# Reading a nanobody interface with glutaredoxin-2

The target was mitochondrial glutaredoxin-2, and the binder was a nanobody. All structures and outcomes here are computer predictions, untested by experiment.

Target sequence: MPVGSRMGSLQSTSVGLSNDAAVSQIQNIISDNCVVIFSKTTCPYCKMAKKLFEGLNVNYTAVELDTNTNGSLFQDILEQMTGGRTVPRVFINGTCVGGATDTQRLHDEGKLLPLVHQCQIKANS

Starting nanobody: QVQLQESGGGLVQAGGSLRLSCTASGRYVSFLDRGWFRQAPGKEREFVATVSRTGDTIDYADSVKGRFTISRDNAKNTVYLQMNSLKPEDTAVYYCAASWFPSGRTAEGYNYWGQGTQVTVSS

In silico complex, binder last:
């Protein structure tokens, strides 16, 4: 199965990932994409974060953990990386900015778009 | 939780050498990019060197190229900074830093920091 909604790559296995492979996959997703939202399809705060970026005409990559075989493992690793297990977990230019309310606060402070613009040259999704 | 601990600082004569070590503890620490920064009194923290999580990408500040070497030993979760041909200008508190993602030369991109170790180079 593909590991995310925008991952069109060839996948070699349908079985669950090892911990080390999952760490590497999360790192690659975050490094390869300017804005990444680790999300669940049923989460209202995840919709809030997505709508914020959509309203700003900012492209993002969503990784839906509730439809991913490795979703719980990804949440465990994201907790280690960021200090938080909740969704959404939002990354911009490789840096975790937090959840939906943190992202909204950056926007309200006029800081969100400057962060996005730091990586728009290398982000093409 | 990731924690970083530096060691190996001290007093050395100009032209001498020191090796700094930084050991990481925590889960998945072998997946961290690692770096060294330094801060002299009254100055901003300055990039020194970085090594990627795979070891494939290494970068140095121009002021230390050819004199300092960064390396990592993932079996020990430790990075080293071998400092040769030391100059009085190298006197600073040296900080190790780590990040889950490539952070380059900018301190703001690093998630974790050690407490620092003093290096003093006397003439």
């Amino acid at each position: 199965m593909p590991v995310g909604s925008r991952m069109g790559s060839l996948q070699s296995t349908s079985v669950g990932l090892s911990n080390d492979a999952a760490v590497s996959q999360i790192q690659n997703i975050i490094s390869d994409n300017c804005v990444v939202i680790f999300s669940k399809t049923t989460c209202p705060y995840c919709k809030m974060a997505k709508k914020l970026f959509e309203g700003l005409n900012v492209n993002y990559t969503a990784v839906e953990l509730d439809t991913n075989t490795n979703g719980s493992l990804f949440q465990d690793i994201l907790e280690q990386m960021t200090g938080g297990r909740t969704v959404p977990r939002v990354f911009i230019n490789g840096t975790c900015v937090g959840g939906a309310t943190d992202t909204q606060r950056l926007h309200d402070e006029g800081k969100l778009l400057p962060l996005v613009h730091q990586c728009q040259i290398k982000a093409n999704s | 939780q990731v924690q970083l601990q530096e060691s190996g600082g001290g007093l050395v004569q100009a032209g001498g050498s020191l090796r700094l070590s930084c050991t990481a503890s925590g889960r998945y620490v072998s997946f961290l990019d690692r770096g060294w920064f330094r801060q002299a009194p009254g100055k901003e923290r300055e990039f020194v060197a970085t090594v990627s999580r795979t070891g494939d990408t290494i970068d140095y500040a121009d002021s230390v190229k050819g004199r300092f070497t960064i390396s990592r030993d993932n079996a020990k979760n430790t990075v080293y900074l071998q400092m040769n041909s030391l100059k009085p200008e190298d006197t600073a508190v040296y900080y190790c830093a780590a990040s889950w993602f490539p952070s380059g030369r900018t301190a703001e991109g690093y998630n974790y920091w050690g407490q620092g170790t003093q290096v003093t180079v006397s003439s």

Numbering runs sequentially along each chain, without an antibody numbering scheme.

The starting design sat against a largely helical surface. In the binder's CDR1 loop, Arg27 rested on target Gln80 and made a backbone hydrogen bond to it. Tyr28 lay against target Asn19, Val23 and Ile77, hydrogen-bonding to Asn19. Phe31 covered target Asp20, Val23 and Gln27, with a backbone hydrogen bond to Gln27.

From CDR2, binder Arg53 also reached target Gln27. In CDR3, Trp100 made a backbone hydrogen bond to that glutamine and leaned on target Gln80 and Met81, while Phe101 met target Gln27, Ile30, Phe91 and Gly94.

Every substitution below is in the binder. Each candidate was compared with the parent sequence, meaning the best design up to that point.

## 1. Pro102Phe + Thr106Asn

This pair was predicted to improve binding, and both substitutions were carried forward. Binder Pro102 had only grazed target Ser31, and neither Phe102 nor either residue at 106 held a steady target contact. Binder Arg27 also lost its packing against target Gln80. The contacts do not explain the gain, although removing a proline may have changed how CDR3 settled.

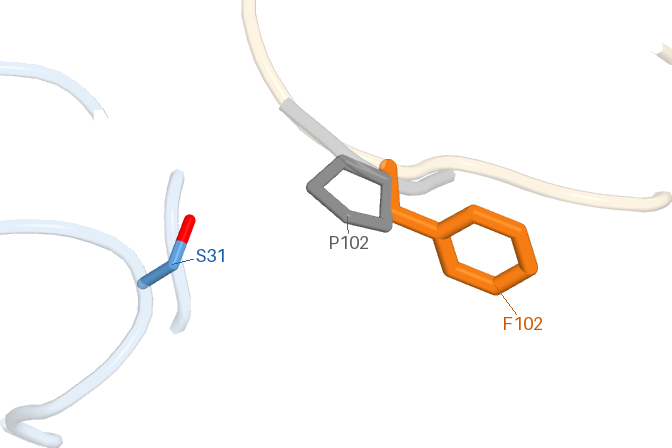
Pro102Phe near target Ser31, with the old side chain gray, the new one orange and target residues blue. These views use one predicted model apiece and draw its polar contacts as dashes; the description keeps to bonds found in a majority of the models.

## 2. Phe101Ser

Phe101Ser scored far below the parent sequence and was dropped. The binder's ring had lain against target Gln27, Ile30 and Phe91, whereas the serine variant could not be placed confidently. A small polar side chain probably covered too little of this partly hydrophobic patch.

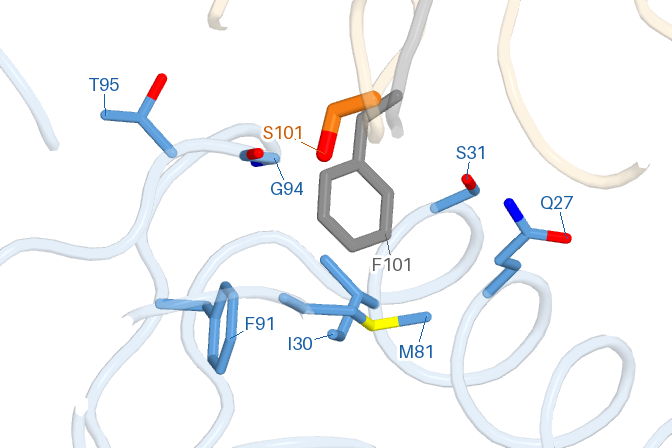
Phe101Ser laid onto the earlier pose, near target Gln27, Ile30 and Phe91.

## 3. Tyr28Glu + Arg53Asn

The candidate underperformed badly in silico and was discarded, with no reliable pose. Glutamate put a charge where binder Tyr28 had covered nonpolar target Val23 and Ile77. Asparagine shortened the side chain at 53, which in the parent hydrogen-bonded to target Gln27. Either change could have contributed.

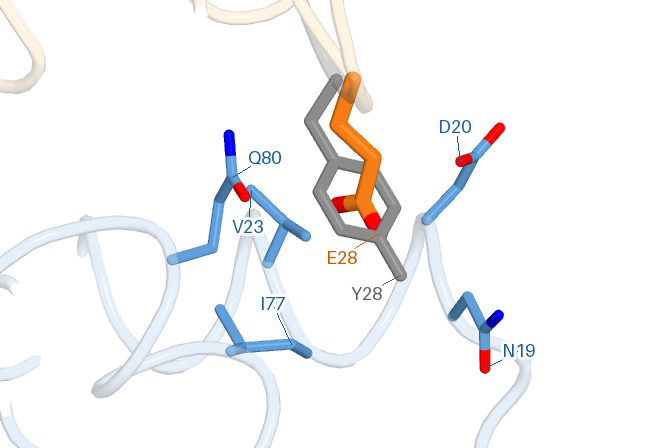
Tyr28Glu overlaid on the earlier pose beside target Asn19, Val23 and Ile77.

## 4. Arg53Gln + Trp100Val

These substitutions were predicted to impair binding severely and were not kept. The model found no convincing placement. Valine lacks the broad face that binder Trp100 laid on target Gln80 and Met81, and glutamine has less reach than arginine toward target Gln27, but the effects cannot be separated.

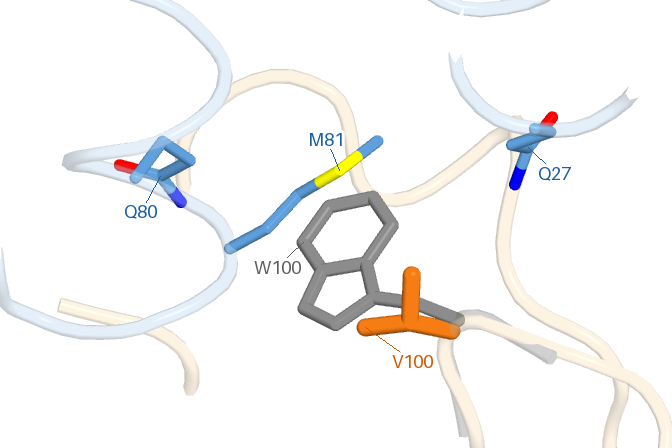
Trp100Val superimposed on the earlier pose, with target Gln27, Gln80 and Met81.

## 5. Phe31Asp

Phe31Asp scored well below the parent sequence, a large loss, and was set aside. The aspartate retained the backbone hydrogen bond to target Gln27 and still touched Asp20 and Val23, but it brought a negative charge close to that of Asp20. Repulsion was the likely cost. Binder Tyr28 gained contact with target Gln80 while losing its hydrogen bond to Asn19, and binder Phe101 lost contact with target Phe91.

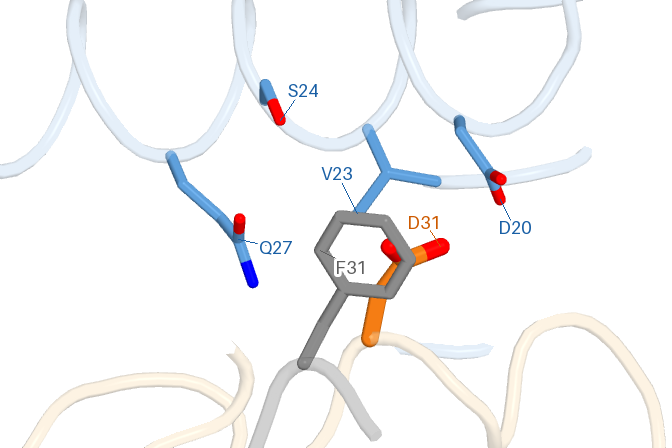
Phe31Asp beside target Asp20, Val23 and Gln27.

## 6. Arg53Asn + Tyr112Gly

This combination underperformed in silico, so the parent stayed. Binder Asn53 only brushed target Gln27, where arginine had packed and hydrogen-bonded. Gly112 gave up the tyrosine's faint contact with target Gln80 and Met81. Lost reach at 53 is a plausible cause, though glycine may also have loosened CDR3.

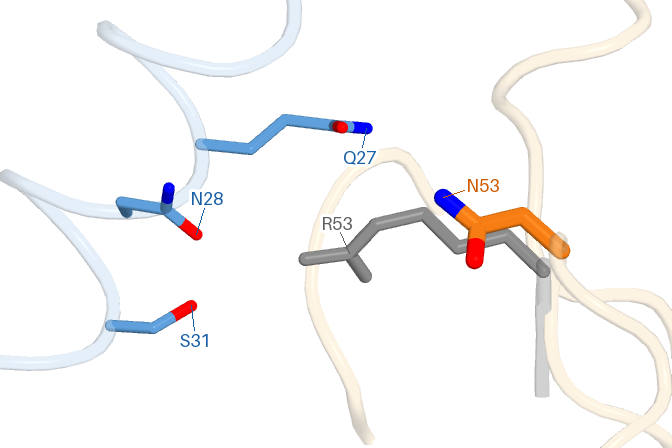
Arg53Asn near target Gln27, Asn28 and Ser31.

## 7. Phe101Asp

A steep drop in predicted binding ruled out Phe101Asp, which had no dependable pose. Aspartate is costly to strip of water, and target Ile30 and Phe91 offer no compensating charge, so it was probably a poor match for the patch.

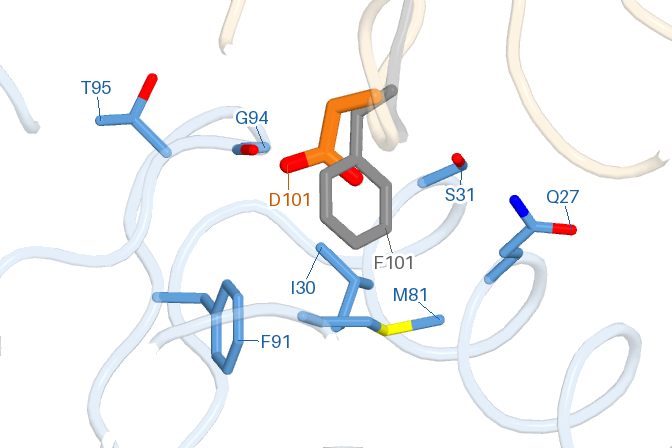
Phe101Asp laid onto the earlier pose, facing target Gln27, Ile30 and Phe91.

## 8. Trp100Tyr + Phe101Val

The pair scored far below the parent sequence and was rejected. Its placement was uncertain. The substitutions shrank neighboring binder side chains that had spanned the target from Gln80 and Met81 to Ile30 and Phe91. Keeping an aromatic at 100 and a hydrophobe at 101 was not enough, though neither change can be blamed individually.

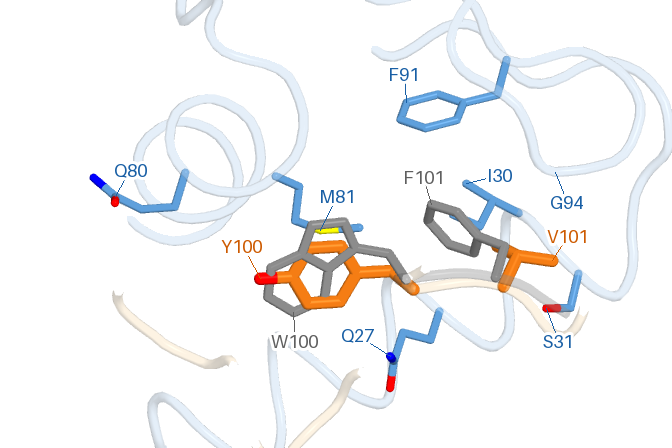
Trp100Tyr + Phe101Val with target Gln27, Ile30, Gln80, Met81 and Phe91.

## 9. Phe101Asn

Phe101Asn was predicted to impair binding greatly and was not retained. No trustworthy pose emerged. Asparagine is neutral, so charge alone could not account for the losses at this position. Its polar amide presumably suited target Ile30 and Phe91 poorly too.

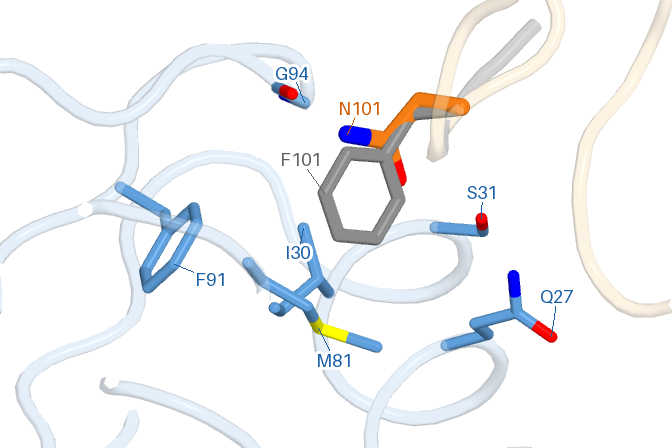
Phe101Asn overlaid on the earlier pose near target Ile30, Phe91 and Gly94.

## 10. Tyr28Phe + Tyr112Leu

In silico, this candidate underperformed by a wide margin and went no further. Its pose was unresolved. Binder Phe28 kept the ring but lacked the hydroxyl available to bond with target Asn19, while Leu112 replaced a tyrosine at the fringe of target Gln80 and Met81. The pairing leaves open whether the hydroxyl mattered.

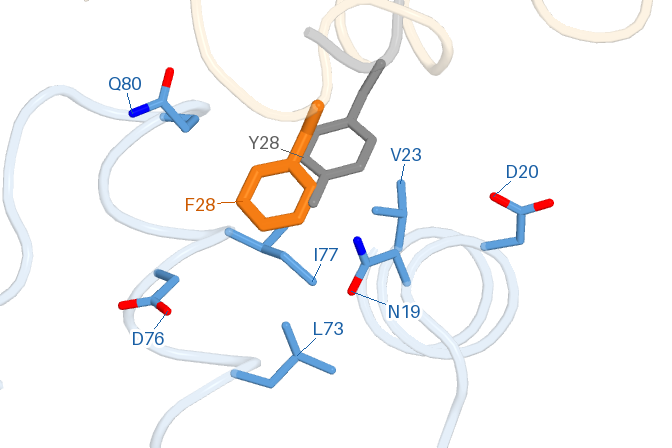
Tyr28Phe among target Asn19, Val23, Ile77 and Gln80.

## 11. Arg53Lys

Arg53Lys outperformed the parent sequence in silico and was carried forward. Lysine still lay against target Gln27 but no longer hydrogen-bonded to it, so that bond appeared dispensable. A long, positively charged side chain may have been sufficient, although the contacts do not show why lysine did better.

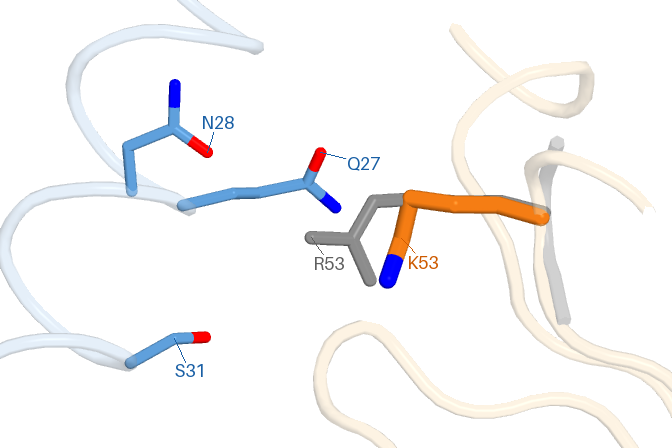
Arg53Lys alongside target Gln27, Asn28 and Ser31.

## 12. Tyr28Arg + Phe31Asp

Predicted binding fell sharply with this pair, which was discarded without a credible pose. Both binder rings around target Val23 gave way to charged groups. Asp31 had already been costly alone, probably because of target Asp20, so little can be concluded about Arg28.

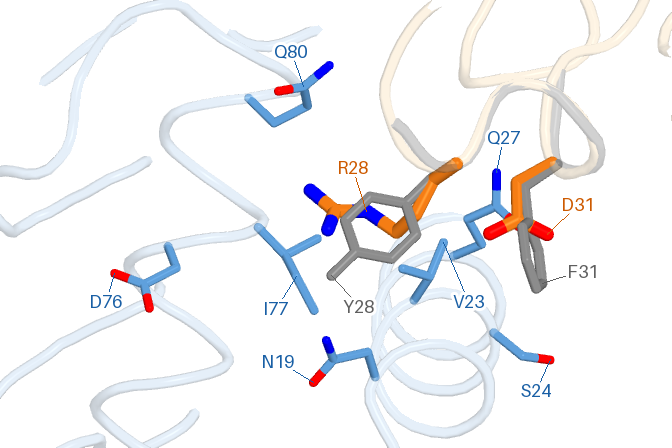
Tyr28Arg + Phe31Asp laid onto the earlier pose, near target Asn19, Val23, Gln27 and Ile77.

## 13. Tyr28Ile + Phe31Trp

This candidate scored far below the parent sequence and was dropped. The model could not settle on its position. Isoleucine removed the binder's flat ring from target Val23 and Ile77, while tryptophan added bulk beside target Asp20. Both are hydrophobic, which suggests that shape or hydrogen bonding also mattered here.

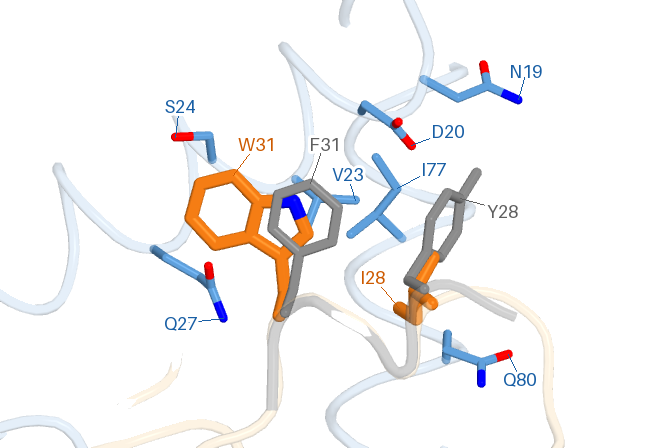
Tyr28Ile + Phe31Trp superimposed on the earlier pose by target Asp20, Val23 and Ile77.

## 14. Trp100Phe

Trp100Phe underperformed heavily in silico, and tryptophan stayed. Binder Phe100 preserved the backbone hydrogen bond to target Gln27 and the contact with Met81 but no longer packed against Gln80. Binder Tyr28 picked up contact with that glutamine, evidently without compensating. This single substitution suggests that the larger indole ring was needed to span Gln80 and Met81.

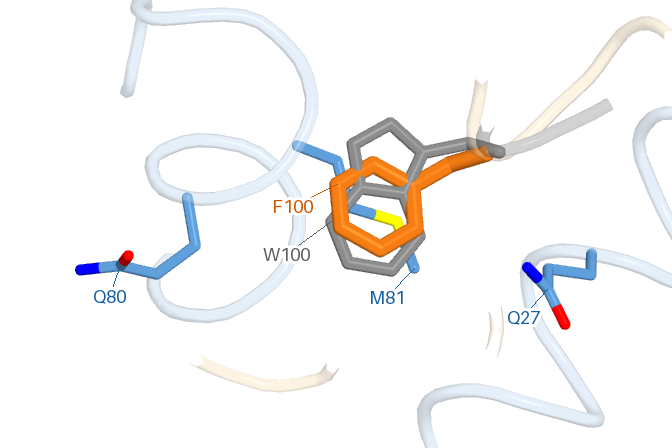
Trp100Phe against target Gln27, Gln80 and Met81.

## 15. Tyr28Arg + Phe31Arg

The two arginines were predicted to impair binding substantially and were rejected. No well-defined pose remained. Binder Arg31 might in principle have paired with target Asp20, but replacing both rings with flexible, charged chains probably sacrificed the fit around target Val23 and Ile77.

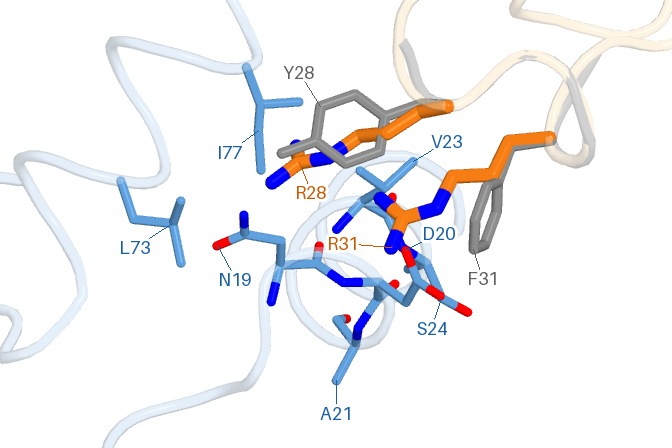
Tyr28Arg + Phe31Arg overlaid on the earlier pose, with target Asn19, Asp20, Val23 and Ile77.

## 16. Phe31His + Phe101Thr

This pair scored above the parent sequence and was kept. Binder His31 preserved the packing on target Asp20 and Val23 and the backbone hydrogen bond to Gln27, while adding a hydrogen bond to Asp20. Binder Thr101 touched target Ile30 and Gly94, giving up Gln27 and Phe91. Elsewhere, binder Arg27 regained its packing on target Gln80, and Tyr28 lost its hydrogen bond to Asn19.

Histidine plausibly helped by offering an acidic neighbor a ring that can donate a hydrogen bond. Threonine's methyl group may have supplied nonpolar contact that serine, aspartate and asparagine could not. Neither substitution was tested alone, so the credit cannot be divided.

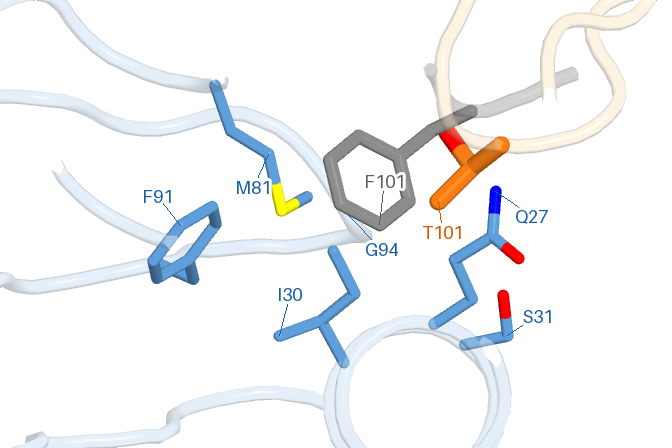
Phe101Thr near target Gln27, Ile30, Phe91 and Gly94.

## The resulting design

Candidate 16 was the best overall, carrying Phe31His + Arg53Lys + Phe101Thr + Pro102Phe + Thr106Asn. It scored far above the starting design, and its interface was predicted with confidence.

Final nanobody: QVQLQESGGGLVQAGGSLRLSCTASGRYVSHLDRGWFRQAPGKEREFVATVSKTGDTIDYADSVKGRFTISRDNAKNTVYLQMNSLKPEDTAVYYCAASWTFSGRNAEGYNYWGQGTQVTVSS

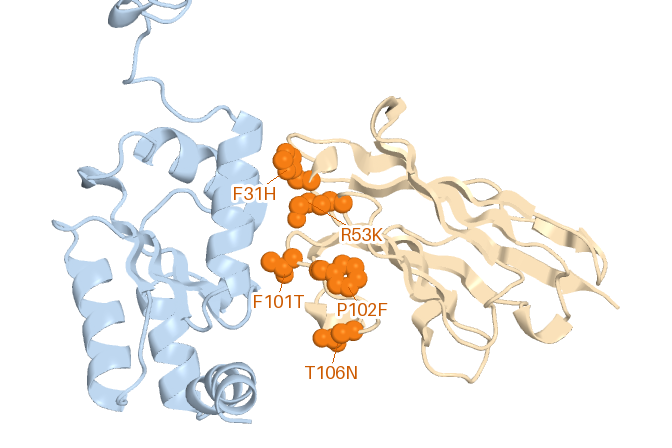
The whole final complex, with the target pale blue, the binder pale orange and side chains that differ from the start as orange spheres.

## What this target wants from a binder

The predictions favor broad rings on the helical face. Binder Trp100, over target Gln80 and Met81, had the clearest support, since even phenylalanine fell far short. Tyr28 over target Val23 and Ile77 also seems worth keeping, although it was only replaced in pairs and its hydrogen bond to Asn19 did not persist. Backbone hydrogen bonds from binder positions 31 and 100 to target Gln27, and from Arg27 to target Gln80, remained in the final model.

At binder position 31, the models favor a modest ring, with histidine able to bond to target Asp20. At 53 they favor a long, basic side chain against target Gln27, preferably lysine. Position 101 appears to need some nonpolar surface against target Ile30, from phenylalanine or, at least alongside His31, threonine.

The predictions argue against a negative charge beside target Asp20, a smaller side chain at binder position 100, serine, aspartate or asparagine at 101, and replacing both CDR1 rings with charged residues.